Nanobody mutations against a YncE family protein

Target, a YncE family protein from Enterobacteriaceae: MKVPQAQGATDIARDPQTGRLYVASQETNNVVVLDADGKVLADTYIGAGGVSVVWDPLTSQVFAATRAGGTVAVLNKDGKLVANIPMDNTPNNLSAGPDGAVYLVSMYGTTGDKVQTGSVTKITAQK

Starting nanobody (each chain numbered sequentially): EVQLVESGGGVVQPGGSLRLSCAASGSVGRILFMAWYRQAPGKQRELVALIYEDGIPMSADSVKGRFTISRVNAKDTVYLQMNSLRPEDTALYYCYMFEEARGRHYGYWGQGTLVTVSS

Predicted complex (target, then binder):
């Protein structure tokens, strides 16, 4: 299946209840929402360099990391942007945990020190 | 143009409580989320908590169970209730707002309010 709206696709996430697919792309800088049959439902700009996407079942939201954009984008299940959260680092990978928490792995640039340092950020919904 | 004003910072002993507030003023459009960040000396600014347009909050693990973000309905104001404060919570706390206005997205930062936790 070809999805011309997603050039340089880097990651995909799935809502298990609806079968919807969420495709992050680094060349088109978007998240594309597909139904279970591969039909495009939405096409949402998220910022430069979409590199990771996850489905968070706790909030029924989609989280996408933008490496060059330096943000975590949050979309609802229909692909509408509900937040684009600045990070003081280089977002690289996202993961949803079994408790519905969303984890971000970020990279920091190396300057004068040849050791590259990363971080893990956890974001959870309050109950 | 939107301006954010934080208040409520101060000096408090370990175990104490503070409530920060942030009010948005000016030509505010549709607020998609508001958030609190903090920056300790020599450290990167980090997200502390955020609250979405629909009132759903999220918070960093380091403050889970101690800090609560809330938003006053019908006002462009966000609060951070900080309980069980620790010396490592000492930082300059910034308000952030992300809005949609006239088909574009804009982010705004406050100037910060200082929280010092010391015995």
């Amino acid at each position: 299946m070809k999805v011309p709206q997603a050039q340089g696709a880097t990651d995909i996430a799935r809502d298990p209840q609806t079968g919807r697919l969420y495709v992050a792309s680094q060349e088109t800088n978007n998240v594309v929402v597909l139904d279970a049959d591969g039909k495009v439902l939405a096409d949402t700009y998220i910022g430069a360099g979409g590199v990771s996407v996850v489905w968070d079942p706790l909030t029924s939201q989609v989280f996408a990391a933008t490496r060059a954009g330096g943000t975590v984008a949050v979309l609802n299940k229909d692909g509408k942007l509900v937040a684009n959260i600045p990070m003081d680092n280089t977002p690289n990978n996202l993961s949803a945990g079994p408790d519905g928490a969303v984890y971000l792995v970020s990279m920091y640039g190396t300057t004068g020190d040849k050791v590259q340092t990363g971080s893990v950020t956890k974001i959870t919904a309050q109950k | 143009e939107v301006q954010l004003v934080e208040s409520g910072g101060g000096v408090v002993q370990p175990g104490g409580s503070l409530r920060l507030s942030c009010a948005a003023s000016g030509s505010v459009g549709r607020i998609l989320f508001m958030a609190w960040y903090r920056q300790a000396p020599g450290k990167q600014r980090e997200l502390v908590a955020l609250i979405y347009e629909d009132g759903i909050p999220m918070s960093a693990d380091s403050v889970k169970g101690r800090f609560t973000i809330s938003r006053v309905n019908a006002k462009d104001t966000v609060y951070l209730q900080m309980n069980s404060l620790r010396p490592e919570d000492t930082a300059l706390y910034y308000c952030y707002m992300f809005e949609e206005a006239r088909g574009r997205h804009y982010g705004y930062w406050g100037q910060g309010t200082l929280v010092t936790v010391s015995s």

All structures and effects on binding were computed, and none was tested experimentally.

Round 1. Binder proline 57, in CDR2, was mutated to methionine. The proline had packed against target Gln126 and shared a backbone hydrogen bond with it. The variant showed no appreciable change in predicted affinity, and the starting design remained the incumbent. Met57 kept the same contacts, suggesting that they did not depend on the proline ring.

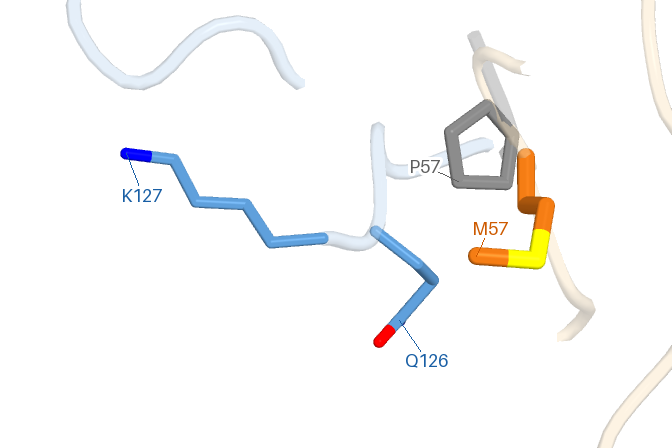
Proline 57 to methionine beside target Gln126 and Lys127, with the old side chain gray, the new one orange and target residues blue. Only one of the repeated predictions is pictured each time, with dashes for its possible hydrogen bonds; the discussion ignores those that don't recur across predictions.

Round 2. The binder mutations were leucine 50 to isoleucine in CDR2 and tyrosine 96 to arginine in CDR3. Leu50 had rested on target Ile85, and Tyr96 on target Pro86. The pair was predicted to hurt binding severely and was dropped. The variant could not be placed reliably on the target. Putting a charge against nonpolar Pro86 may have been costly, as may shifting the side-chain branch at 50, but the effects were not separated.

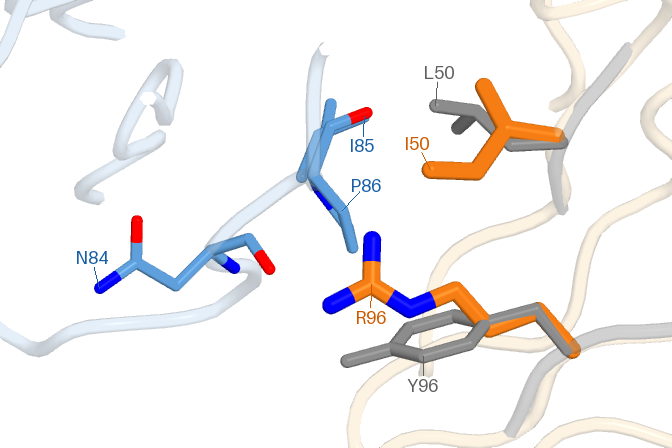
Tyrosine 96 to arginine and leucine 50 to isoleucine, laid onto the earlier design's pose near target Asn84, Ile85 and Pro86.

Round 3. The binder received phenylalanine 33 to tyrosine in CDR1 and phenylalanine 98 to proline in CDR3. Phe33 had lain along target Ala83, Asn84 and Ile85, and Phe98 against target Leu81, Ala83 and Asn84. In their presence, predicted binding appeared greatly diminished, and the incumbent stood. No trustworthy binding arrangement emerged. The added hydroxyl may have crowded the target strand, or proline, which lacks both the aromatic ring and a backbone NH, may have disturbed CDR3.

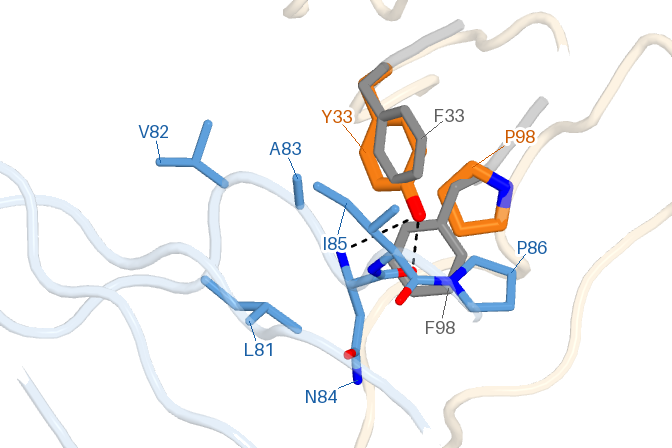
Phenylalanine 33 to tyrosine and phenylalanine 98 to proline, with target Leu81 through Pro86.

Round 4. Binder phenylalanine 33, whose ring covered target Ala83 through Ile85, was mutated to glutamine. With Gln33 in place, the binder was predicted to outbind the incumbent by a wide margin, and replaced it. Gln33 still touched Ala83 and formed a hydrogen bond to the Asn84 backbone. Binder Tyr96 also bonded to that backbone, and binder Tyr52 to target Gln61, while binder Gln44 lost its bond to target Tyr108. Removing the bulky ring plausibly let neighboring residues settle against the target.

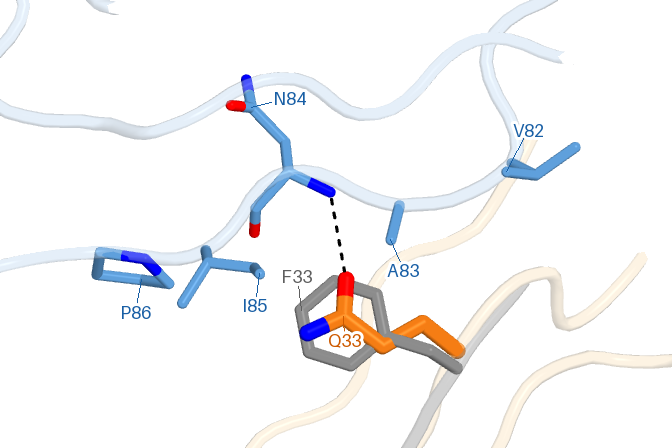
Phenylalanine 33 to glutamine beside target Val82 through Pro86.

Round 5. Binder glycine 107, a CDR3 residue with no persistent target contact, was mutated to serine. The predicted outcome was tighter binding than the incumbent's, and the mutation was carried forward. Ser107 only grazed target Asn84, but the hydrogen bond from binder Tyr96 moved from that residue's backbone to its side chain. The benefit may have been indirect, with serine steadying a loop that glycine had left flexible.

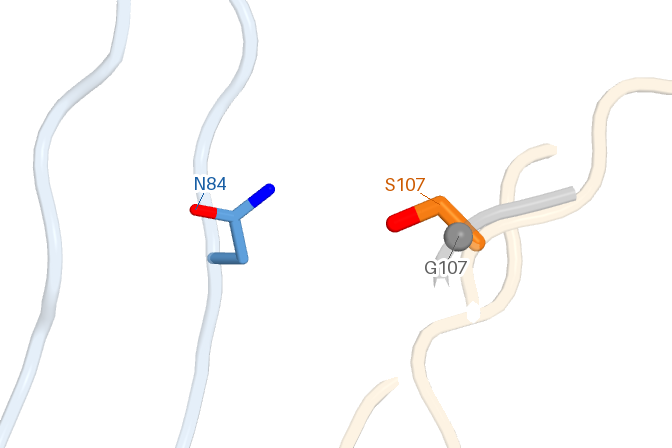
Glycine 107 to serine near target Asn84.

Round 6. The binder mutations were leucine 32 to tryptophan in CDR1 and histidine 105 to phenylalanine in CDR3. Leu32 had brushed target Leu81 and Val82, and His105 had packed against Leu81. The variant showed a large loss in predicted affinity and was discarded. Its placement on the target was too uncertain to assign contacts. Extra aromatic bulk may have overfilled the space around Leu81, though neither mutation was tried alone.

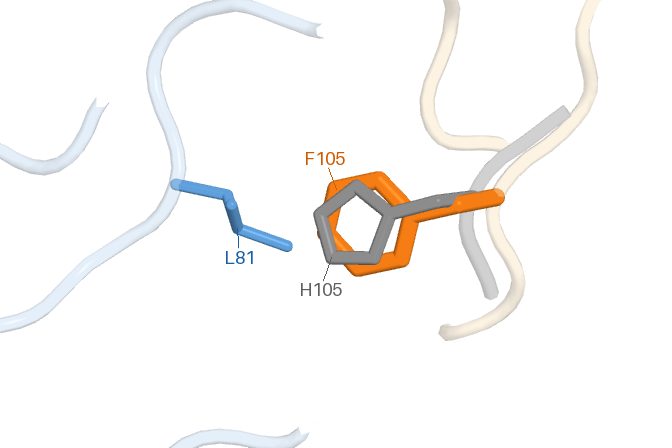
Histidine 105 to phenylalanine, laid onto the earlier design's pose beside target Leu81.

Round 7. Binder glutamate 99, in CDR3 and without a lasting target contact, was mutated to glutamine. The change was predicted to be neutral for binding and was not kept. Gln99 also stayed clear of the target, so the charge here probably mattered little.

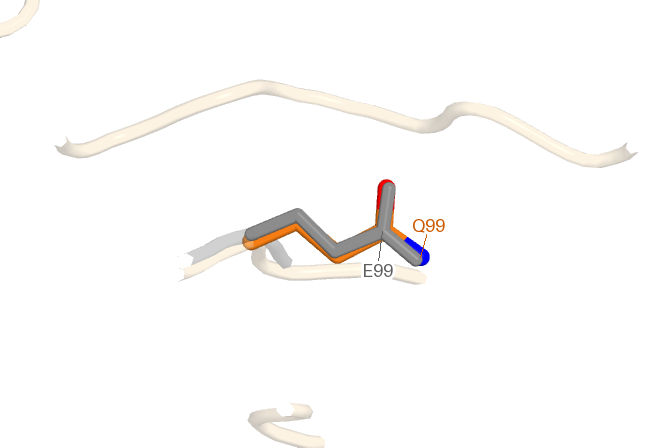
Glutamate 99 to glutamine, with no target residue close enough to draw.

Round 8. Binder CDR2 received tyrosine 52 to glutamine and proline 57 to alanine. Tyr52 had hydrogen-bonded to target Gln61 and packed against it, Val74, Val82 and Ala83; Pro57 had paired with the target Gln126 backbone. In the presence of both mutations, predicted binding appeared enhanced, and the variant became the incumbent. Gln52 retained the Gln61 bond and the packing on Val82 and Ala83, while Ala57 preserved proline's contacts. Binder Ile56 now reached target Thr59. Framework Thr68 packed against target Gln126 and framework Ile69 bonded to it through its own backbone, as binder Ser59 let go of it. A slimmer, less constrained CDR2 may have seated better, but neither mutation could be credited alone.

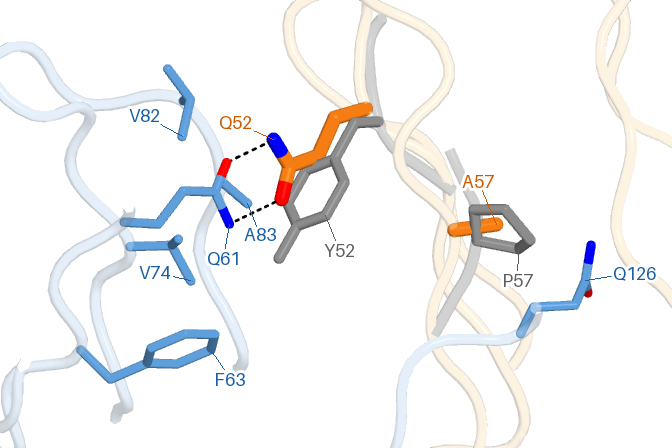
Tyrosine 52 to glutamine and proline 57 to alanine, with target Gln61, Phe63, Val74, Val82, Ala83 and Gln126.

Round 9. Binder glutamine 33, which touched target Ala83 and bonded to the Asn84 backbone, was mutated to valine. With Val33 in place, the binder was predicted to underperform the incumbent and was set aside. Valine kept only the Ala83 contact. Binder Gln52 lost its packing on Ala83, binder Tyr96 reverted to the Asn84 backbone, and binder Arg30 approached the similarly charged target Lys80. Branching so near the backbone may have nudged the surrounding residues out of position.

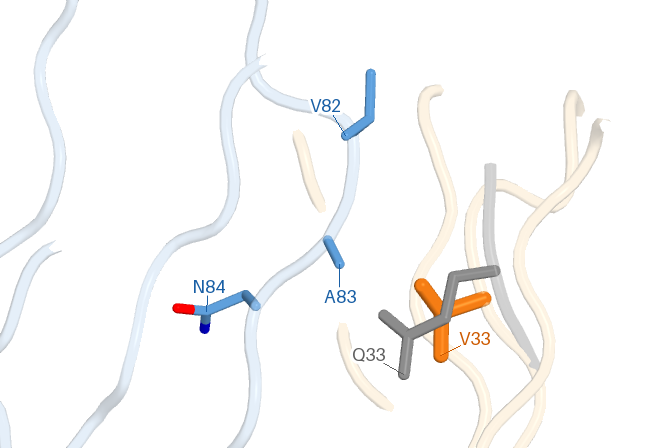
Glutamine 33 to valine beside target Val82, Ala83 and Asn84.

Round 10. The binder mutations were glutamine 52 to valine and tyrosine 96 to threonine. Gln52 had bonded to target Gln61 and touched Val82 and Ala83; Tyr96 had bonded to target Asn84 and packed against Pro86. The predicted outcome was much looser binding, so the incumbent stayed. Val52 touched only Val82, and Thr96 made no consistent contact, although binder Ile56 picked up target Gln61. Both replacements seemed too short to reach the former polar partners; their shares of the loss were unresolved.

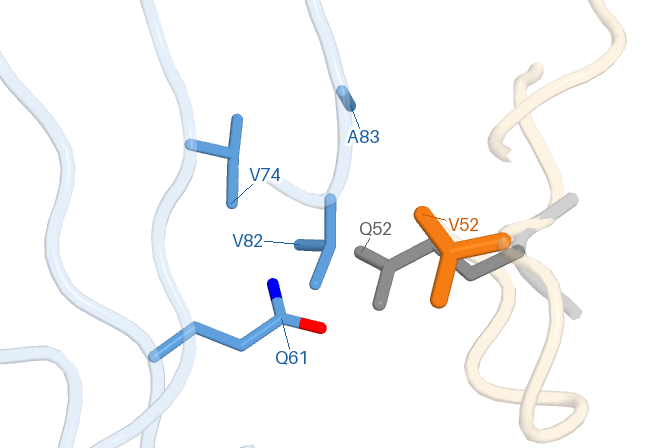
Glutamine 52 to valine, with target Gln61, Val74, Val82 and Ala83.

Round 11. Binder glycine 29, in CDR1 and making no regular target contact, was mutated to serine. The variant showed essentially no change in predicted affinity and was not adopted. Ser29 likewise found no partner, apparently lying outside the interface.

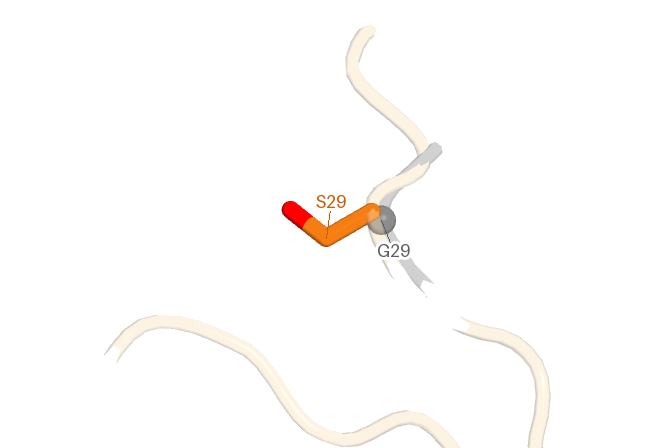
Glycine 29 to serine, with no target residue within drawing range.

Round 12. Binder serine 59, in CDR2, was mutated to glycine. Its backbone had hydrogen-bonded to that of target Thr124. The change was predicted to be neutral, leaving the incumbent in place. Gly59 kept the bond, which needed no side chain, and the loss of binder Thr68's packing on target Gln126 seemed to cost little.

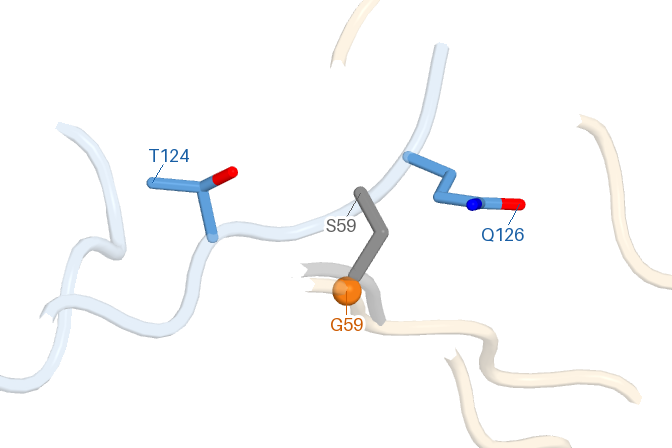
Serine 59 to glycine near target Thr124 and Gln126.

Round 13. The binder received serine 59 to leucine and histidine 105 to leucine. Ser59 had paired with the target Thr124 backbone, and His105 had rested on target Leu81. In their presence, predicted binding appeared unaffected, and neither was kept. Leu59 held the backbone bond and packed against target Gln126, while binder Lys64 bonded to target Thr124 and the Ala125 backbone. However, Leu105 only skimmed Leu81, and binder Phe98, Leu47 and Thr68 lost packing on target Leu81, Ile123 and Gln126, respectively. Gains and losses may have canceled.

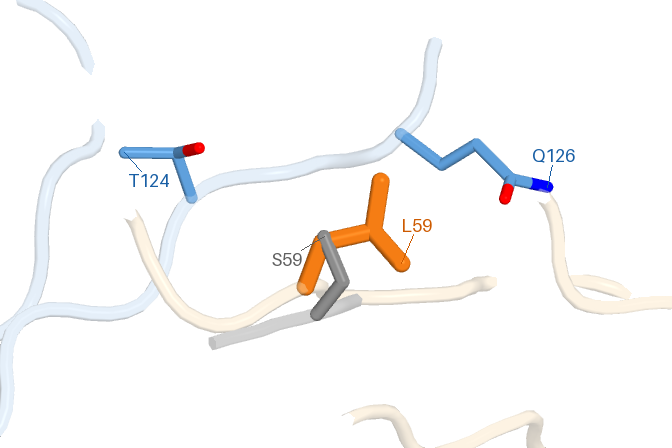
Serine 59 to leucine near target Thr124 and Gln126.

Round 14. Binder glutamine 33, in contact with target Ala83 and the Asn84 backbone, was mutated to alanine. With Ala33 in place, the binder was predicted to roughly match the incumbent, which was retained. Alanine touched Ala83 without the hydrogen bond, and binder Leu50 shifted from target Ile85 to Ala83. That bond thus seemed dispensable, pointing to ring removal as the main benefit in round 4 and to valine's shape as the problem in round 9.

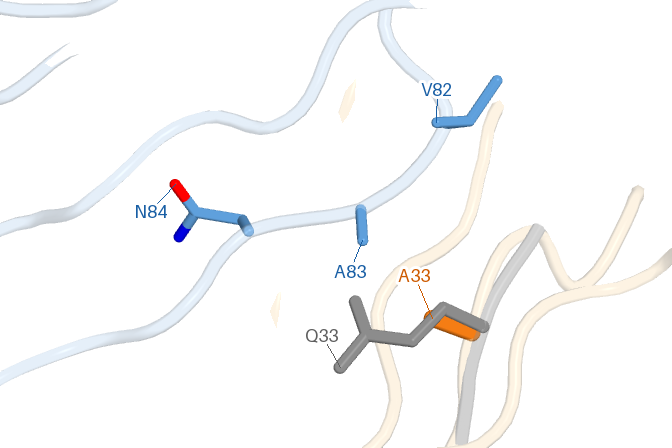
Glutamine 33 to alanine beside target Val82, Ala83 and Asn84.

Round 15. The binder mutations were alanine 57 to glutamate and serine 59 to aspartate. Their backbones had paired with target Gln126 and Thr124, respectively, and Ala57 had also packed against Gln126. The predicted outcome was binding on par with the incumbent, which stayed. The backbone bonds at 57 and 59 survived, probably explaining the tolerance. Asp59 added a hydrogen bond to Gln126, but packing around that residue thinned, and binder Asp61 lost its backbone pairing with target Lys122.

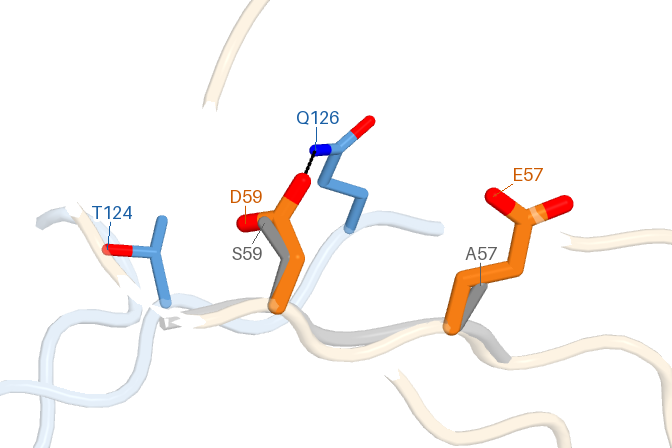
Serine 59 to aspartate and alanine 57 to glutamate near target Thr124 and Gln126.

The best design came from round 8 and was predicted to bind far better than the start. It carried phenylalanine 33 to glutamine, tyrosine 52 to glutamine, proline 57 to alanine and glycine 107 to serine.

Final sequence: EVQLVESGGGVVQPGGSLRLSCAASGSVGRILQMAWYRQAPGKQRELVALIQEDGIAMSADSVKGRFTISRVNAKDTVYLQMNSLRPEDTALYYCYMFEEARGRHYSYWGQGTLVTVSS

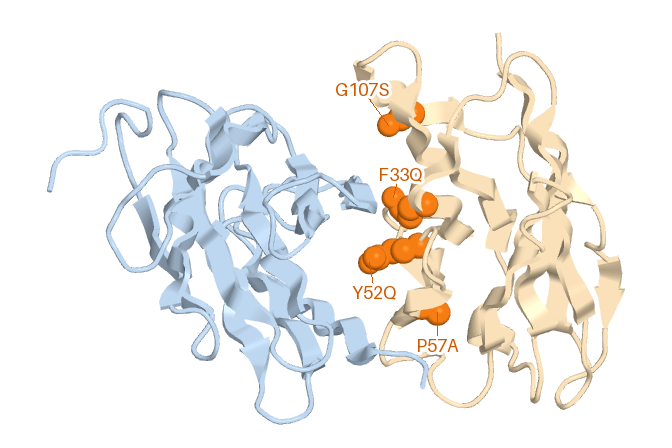
The final complex, with the target pale blue, the binder pale orange and side chains differing from the start as orange spheres.

The predictions favored a binder that gripped target Leu81 through Asp88 and Lys122 through Gln126. Along the first stretch, binder Phe98 and His105 covered Leu81, Leu50 met Ile85, and aromatic Tyr37, Tyr96 and Trp109 surrounded Pro86, with Tyr96 also bonding to Asn84. Position 33 did best with glutamine or alanine. The favored design also had serine at 107 and, at 52, a polar side chain long enough to reach target Gln61.

Along the second stretch, binder positions 57 and 59 paired through their backbones and tolerated varied side chains, while nonpolar Met58 and Leu47 packed against target Ile123. Salt bridges joined binder Asp61 to target Lys122 and binder Arg45 to target Asp88; neither binder residue was varied.

The predictions disfavored phenylalanine or valine at binder position 33. They also argued against replacing Tyr96 or Phe98, shortening residue 52 to valine, or adding aromatic bulk near target Leu81, although these warnings rested on paired mutations.